# Designing a minibinder against a DUF4286 protein

The target is a DUF4286 domain-containing protein from Flavobacteriales: MFIHNITTNVDESVVNDWLDWMHQTQIPAIMETGKFLSVKLCEVLVKEDLGGVTFAVQLTAETKEKLSSYLTDHSYKFKEAEMKLFNGKFGTFTTELKVISEYNH

The starting design is an 82-residue helical minibinder: MRELLLEIADAAAKNFEENNLESDDEAEFRHAKRAVIAHMLLAIAPLIAGYSEEEQKEYSRFFAKALSERLEEVYREYVRNQ

The two are predicted to dock like this:
Amino acid sequence: MFIHNITTNVDESVVNDWLDWMHQTQIPAIMETGKFLSVKLCEVLVKEDLGGVTFAVQLTAETKEKLSSYLTDHSYKFKEAEMKLFNGKFGTFTTELKVISEYNH
Amino acid sequence: MRELLLEIADAAAKNFEENNLESDDEAEFRHAKRAVIAHMLLAIAPLIAGYSEEEQKEYSRFFAKALSERLEEVYREYVRNQ
């Protein structure tokens, strides 16, 4: 399994609107692509005061091919949708992870 | 430890340049820089966890400053080439 991790800093003035939009619109639309098994939306807990609020959205794909397909064919329209609503109030950093193991109770 | 943190800052800034830097918008960059720093502060936390609380704060501040400087250099070069 592979994780596309999207870390986003959001201006304090729009955090509630951004969260509502993420829950109601963006995440559901990302899931509708069929490329991901699950999504976690997390707040990044740092002690340093960096300004804004930082979140991590972790998109879990079953295969590298599904993740690559998403990045090539779909990710640009989700970036555009976010820019249309929140331009100047957010910025992102992305990383790619391969799941080596997972342990559950 | 300082040398390792500088290497990590270099790698993170290069990764941002290659995979995330797509716009010369200054406000967008300012927020993206905060996102990179927040993410990387969590990523280095295990490396410095064995130090005292005061030393961990010092290393975190050192790393955040080093990473911020590198991200700004990458951004200025990007803007110059647009």

The site consists mainly of strands and loops. Binder helix 2 lies across target strand residues T7, N9 and F93 and reaches the target loop carrying V46, E48 and L50. Helix 1 meets target F93 and T94. Below, residues belong to the binder unless marked as the target's.

All structures and binding effects here are inferred by computation; none has been measured. Each mutant is compared with its parent, the best design so far.

## R34->L

Problem: What does R34->L do in helix 2?

Solution: Predicted affinity hardly changes, and the parent stays. Leucine still lies against target N9, L50 and G51 but cannot make arginine's hydrogen bond to the target L50 backbone, suggesting that this bond is dispensable.

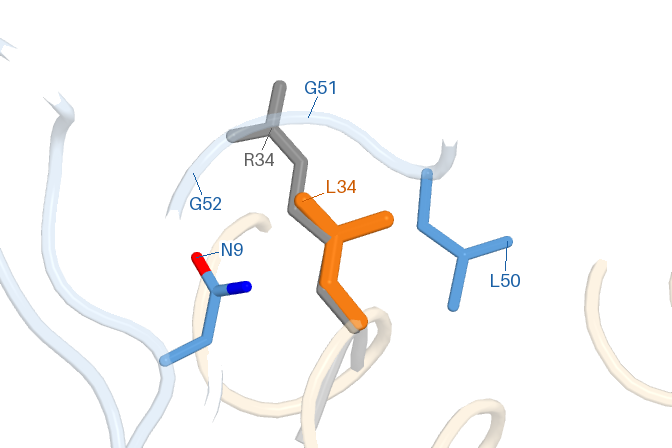
R34->L beside target N9, L50 and G51, with the old side chain gray, the new one orange and target residues blue. Here and below, any dashes link polar atoms that lie close in one sampled model; the discussion ignores those that don't recur across predictions.

## N20->L and H31->Q

Problem: How does N20->L in helix 1 fare with H31->Q in helix 2?

Solution: The pair is expected to reduce affinity greatly and is dropped. In the parent, N20 hydrogen-bonds to target T94, and H31 to target N9. Leucine has no polar side chain for such bonding, but the mutant cannot be placed reliably, so the cause remains uncertain.

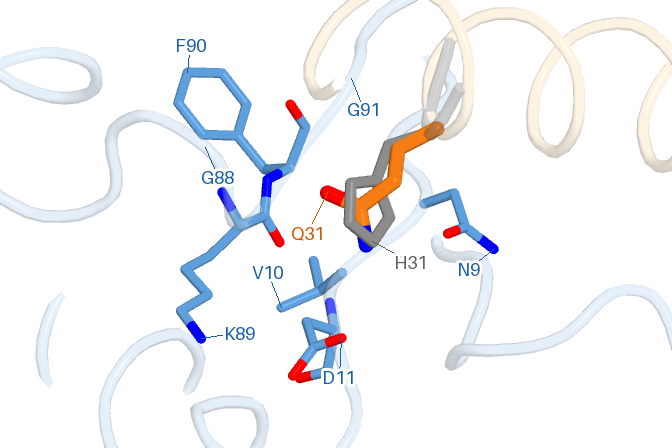
H31->Q near target N9, D11, K89 and F90.

## F16->Y and N20->D

Problem: What follows from F16->Y and N20->D in helix 1?

Solution: Enhanced affinity is expected, and this mutant becomes the parent. Both positions still touch target F93. D20 keeps the hydrogen bond to target T94 and adds one to its backbone, while H39 gains contact with target T95. A carboxylate is a good hydrogen-bond acceptor, which may explain the gain, though Y16 could contribute.

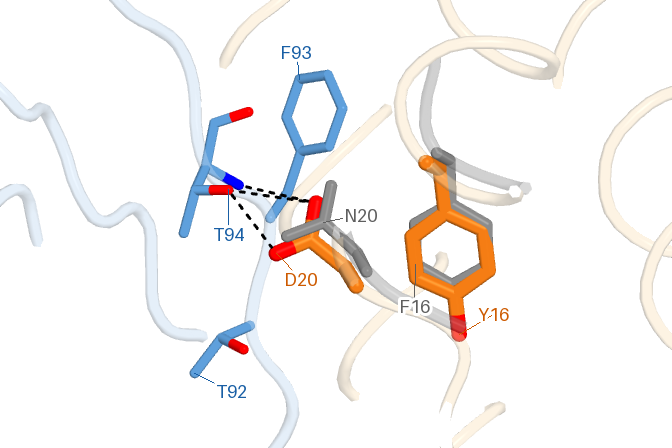
N20->D and F16->Y with target T92, F93 and T94.

## A32->Y and L41->H

Problem: What happens when helix 2 takes A32->Y and L41->H?

Solution: Predicted affinity falls sharply, so neither is kept. A32 sits against target G91, whereas tyrosine lies on target T92 and F93. Y16 and D20 lose target F93, and D20 loses its bond to the target backbone, suggesting that the ring crowds out helix 1. H41 also gives up leucine's contact with target E48. New links from Q56 and R61 to the target loop do not compensate.

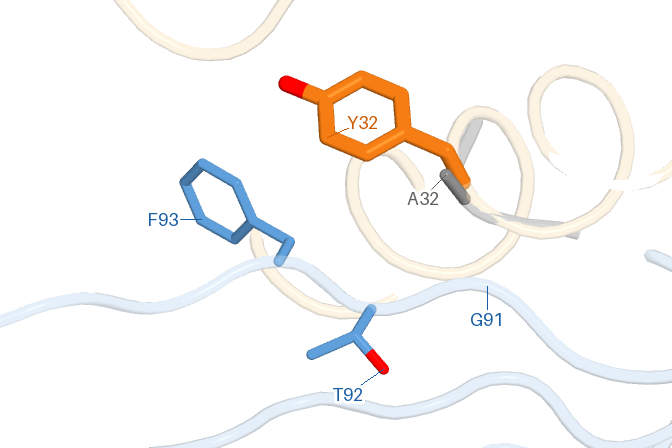
A32->Y beside target G91, T92 and F93.

## E28->T

Problem: Does E28->T in helix 2 matter?

Solution: It is expected to enhance affinity and is carried forward. Glutamate rests on target M83, while the shorter, neutral threonine only grazes target N87, G88, F90 and G91. These contacts do not explain the gain.

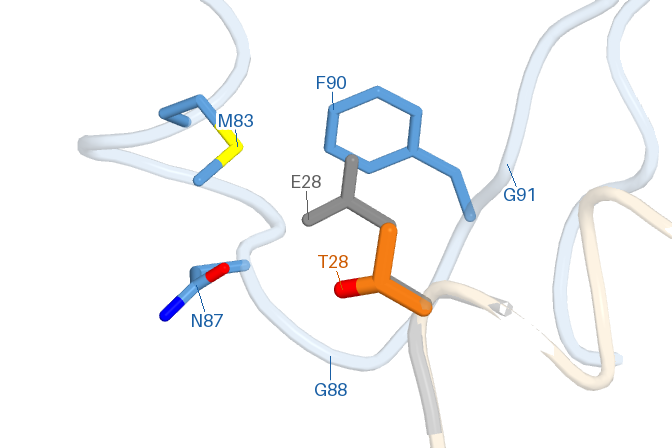
E28->T near target M83, N87, G88 and F90.

## R34->T and A38->L

Problem: How do R34->T and A38->L act together in helix 2?

Solution: They are expected to reduce affinity, and the parent stands. T34 loses target G51 and the bond to the target L50 backbone. L38 reaches beyond target T54 to V46 and L50, but neighbors I37 and L41 lose their loop contacts. The bulkier leucine may displace them, although its effect is not isolated.

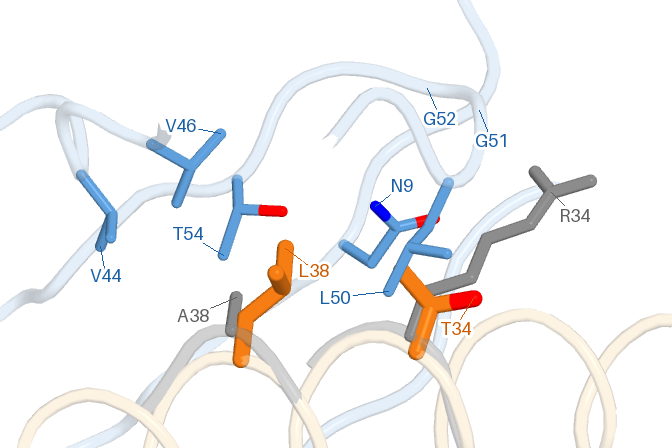
R34->T and A38->L among target N9, V46, L50 and T54.

## N15->S and S60->R

Problem: What comes of N15->S in helix 1 plus S60->R in helix 3?

Solution: Predicted affinity rises, making this the new parent. S15 retains only a light touch on target F93. R60 forms a salt bridge with target E48, which serine scarcely reaches. That charge pairing plausibly outweighs repulsion from nearby target K47, though the replacements are not tested separately.

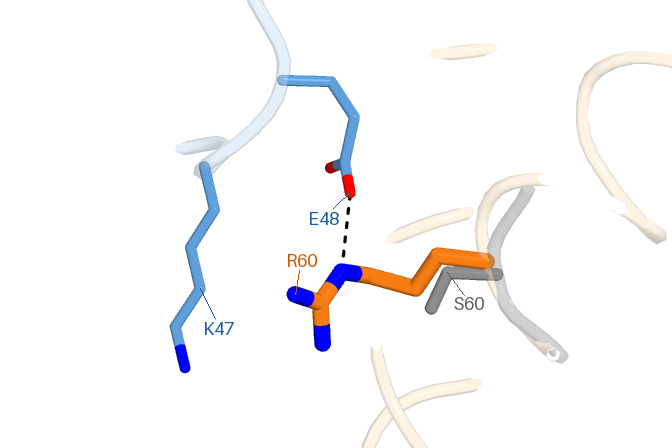
S60->R with target K47 and E48.

## N19->V, E22->F and A38->S

Problem: What is the effect of N19->V in helix 1, E22->F in the following loop and A38->S in helix 2?

Solution: A large reduction in affinity is expected, and all three are discarded. S38 gains a hydrogen bond to target T54, but V19 loses a faint contact with target T94, and F22 loses the salt bridge to target K79. The unchanged D20 also loses both bonds to target T94, so disturbance around that residue is a possible cause.

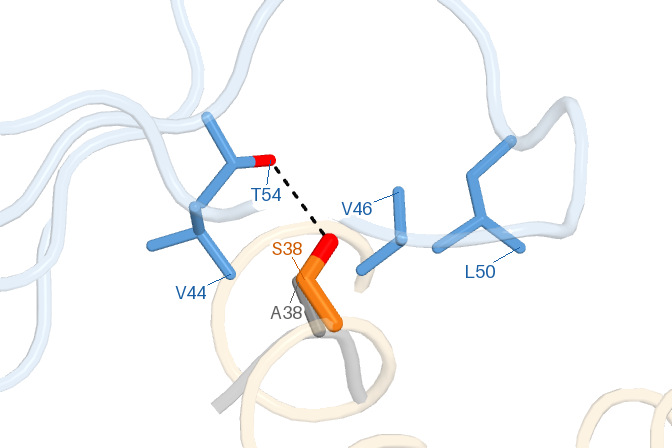
A38->S near target V46, L50 and T54.

## I37->L, L42->V and A43->E

Problem: How does the design respond to I37->L, L42->V and A43->E in helix 2?

Solution: The trio is expected to enhance affinity and joins the parent. L37 keeps target L50, V42 keeps target V46 but releases target V44, and position 43 stays off the interface. A38 and L41 now also meet target V46, although R60 packs less against target E48. The helix may fit this hydrophobic patch more closely, but no single replacement can be credited.

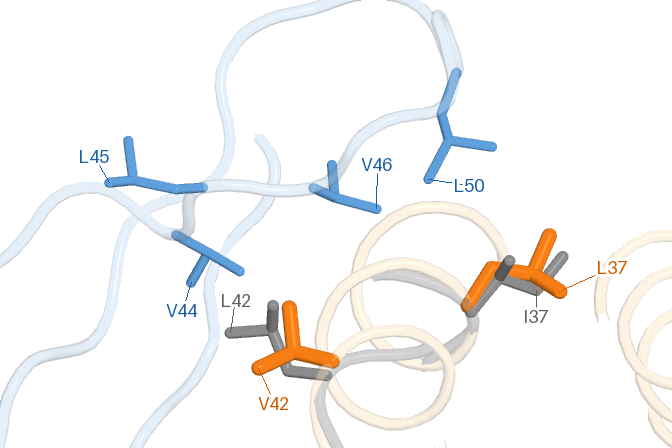
L42->V and I37->L beside target V44, V46 and L50.

## D25->A, Y59->F and V74->A

Problem: What do D25->A in a loop and Y59->F and V74->A in helix 3 change?

Solution: Computed affinity is about the same, so the parent remains. D25 only brushes target G88, and none of the new side chains has a lasting target contact.

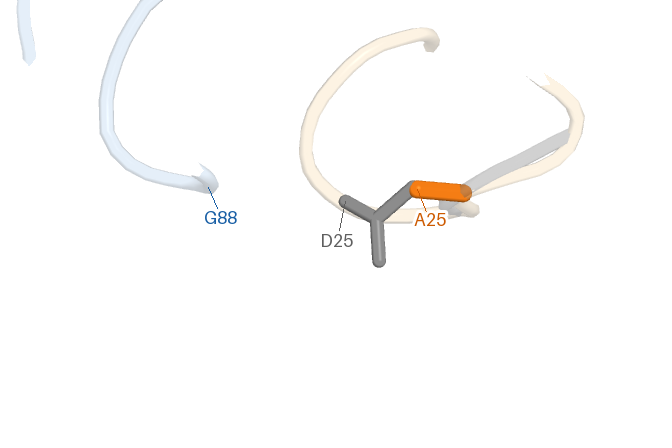
D25->A near target G88.

## A12->G

Problem: Does A12->G in helix 1 make a difference?

Solution: It is expected to leave affinity essentially unchanged and is not adopted. Either residue only skims target F93, and the firmer contact that S15 gains with that ring brings no clear benefit.

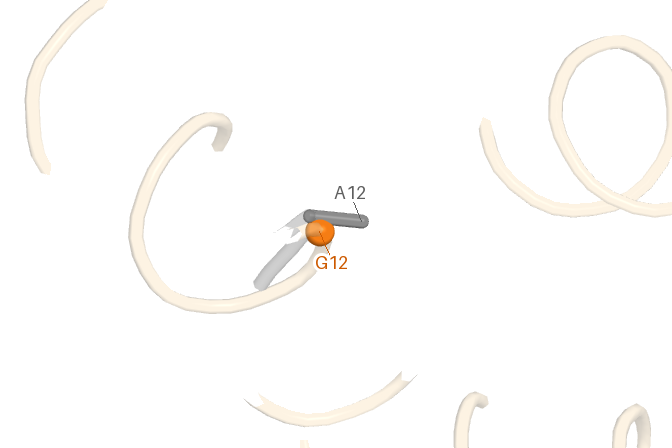
A12->G, with no target residue near enough to draw.

## D20->R

Problem: What does the charge reversal D20->R do in helix 1?

Solution: This replacement is expected to reduce affinity severely, and D20 stays. Aspartate touches target F93 and bonds twice to target T94, whereas arginine holds no stable contact. The E22 bridge to target K79 also disappears. This strand apparently suits a short hydrogen-bond acceptor far better than a long, positive donor.

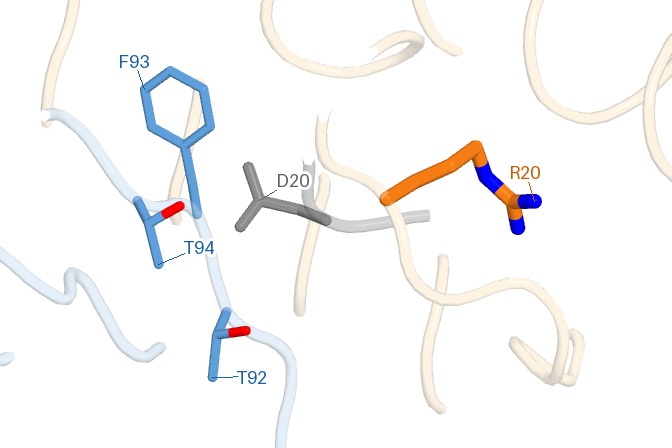
D20->R with target T92, F93 and T94.

## L37->F and R60->M

Problem: How does L37->F in helix 2 combine with R60->M in helix 3?

Solution: Reduced affinity is predicted, so the pair is set aside. Neutral methionine loses the salt bridge to target E48 and the contact with target K47. F37 still meets target L50, but A38, L41 and V42 all lose target V46. Lost charge pairing, added bulk or both could be responsible.

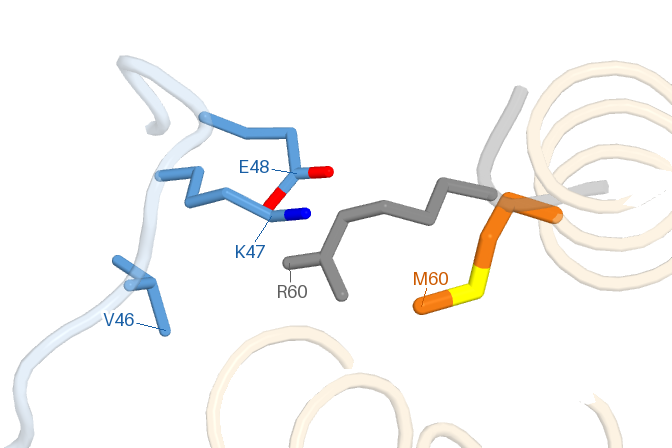
R60->M beside target V46, K47 and E48.

## D10->S and E22->T

Problem: What results from D10->S in helix 1 and E22->T in the following loop?

Solution: Little change in affinity is expected, and the parent is retained. Position 10 is off the interface either way. T22 gives up the salt bridge to target K79, suggesting that this pairing contributes little.

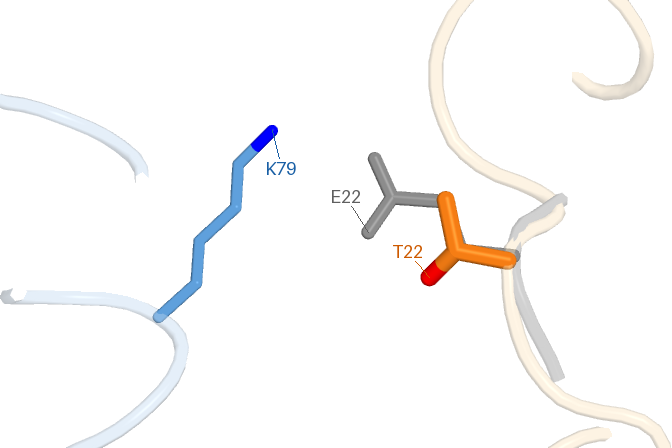
E22->T near target K79.

## S15->F and D20->Y

Problem: What happens with two aromatic replacements in helix 1, S15->F and D20->Y?

Solution: Modelled affinity drops steeply, and neither is kept. F15 rests more fully on target F93, and Y20 preserves both bonds to target T94. Elsewhere, Y16 loses target F93, A35 loses target T92 and V42 loses target V46. The rings may keep their local contacts at the cost of the wider fit.

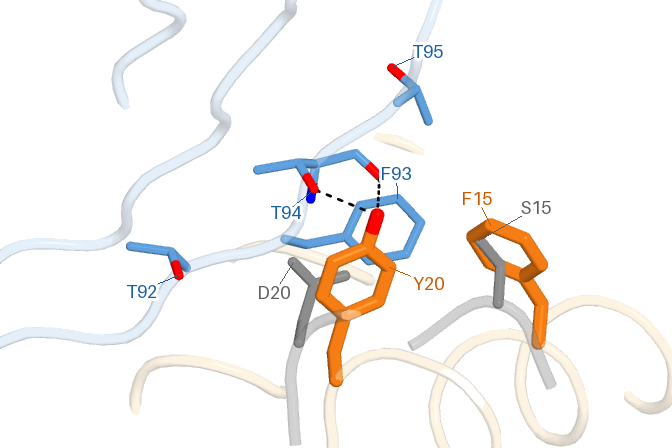
D20->Y and S15->F with target T92, F93, T94 and T95.

## D20->S, H31->G and A32->G

Problem: How does D20->S in helix 1 fare alongside H31->G and A32->G in helix 2?

Solution: Together they are expected to reduce affinity greatly, leaving the parent in place. S20 keeps only the backbone bond of the two to target T94. G31 loses histidine's bond to target N9 and its packing against target D11, K89 and F90, while G32 just grazes target G91. Adjacent glycines may also destabilize the helix.

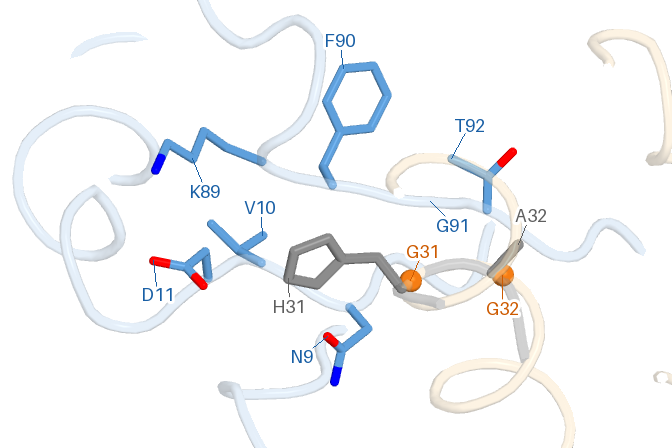
H31->G and A32->G among target N9, D11, F90 and G91.

## V36->L

Problem: What does one extra carbon, V36->L, do in helix 2?

Solution: It is expected to reduce affinity, so valine stays. Both side chains touch target F93, but with leucine A35 shifts from target T92 toward target N9 and F93. D20 packs less against target T94, and H39 loses target T95. The longer side chain probably nudges the helix out of position.

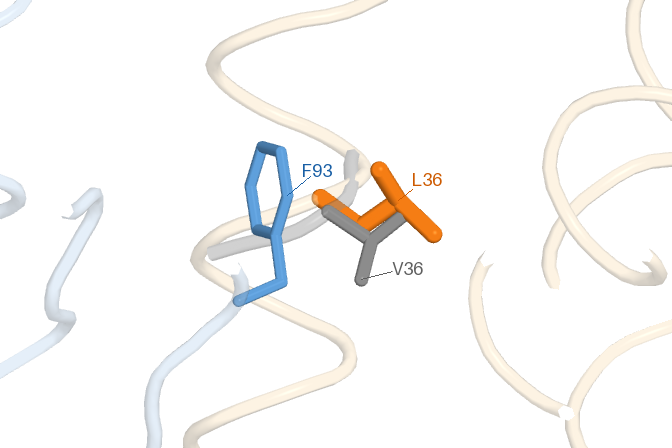
V36->L beside target F93.

## H39->N, Y59->F and Q82->N

Problem: What follows from H39->N in helix 2, Y59->F in helix 3 and Q82->N at the terminus?

Solution: Predicted affinity holds roughly level, and the parent is unchanged. N39 loses target T95 but keeps the hydrogen bond to target T7 and the contact with target F93, which may be enough. Positions 59 and 82 make no lasting target contact.

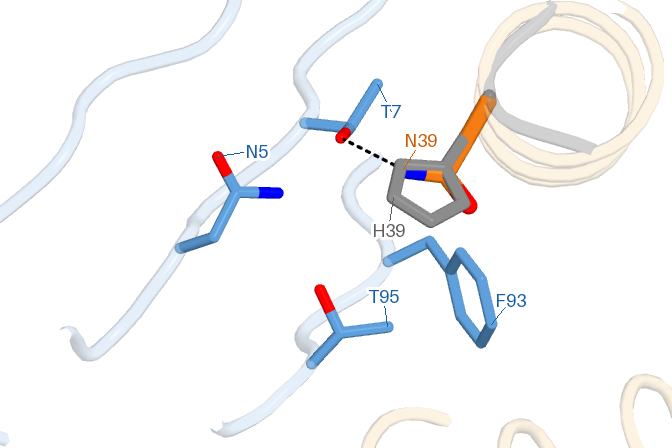
H39->N with target T7, F93 and T95.

## The final design

The best design overall is the mutant made by I37->L, L42->V and A43->E, which inherits N15->S, F16->Y, N20->D, E28->T and S60->R. Its interface is modelled with confidence, and its predicted affinity is far above that of the start.

Its sequence is: MRELLLEIADAAAKSYEENDLESDDEATFRHAKRAVLAHMLVEIAPLIAGYSEEEQKEYRRFFAKALSERLEEVYREYVRNQ

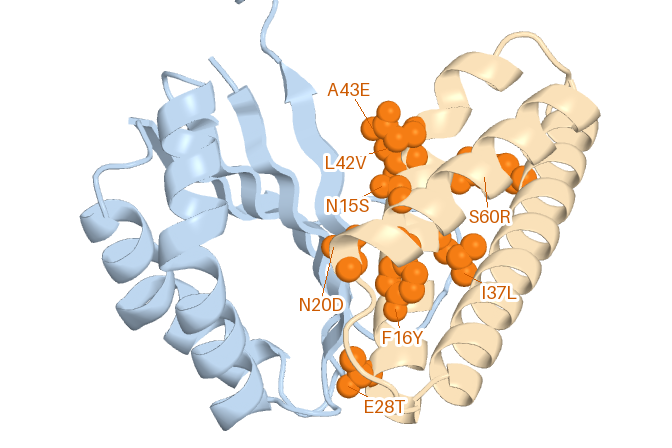
The final complex, with the target pale blue, the binder pale orange and side chains that differ from the start as orange spheres.

## What this target wants

Along the strands, the predictions favor a short acceptor, aspartate, at position 20 to bond twice with target T94. Y16 and compact V36 cover target F93, and alanines at 32 and 35 lie close against the strands. H31 bonds to target N9, while histidine or asparagine at 39 can bond to target T7. Threonine is preferred to glutamate at 28.

At the target loop, the predictions favor modest aliphatic side chains, L37, A38, L41 and V42, around target V46 and L50, with a positive R60 facing target E48. The R34 hydrogen bond and the E22 salt bridge appear optional.

The clearest things to avoid are arginine at 20 and leucine at 36. Mutants with several replacements also argue, less directly, against other departures from D20, bulky residues at 32, 37 or 38, glycines at 31 and 32, and losing the charge at 60.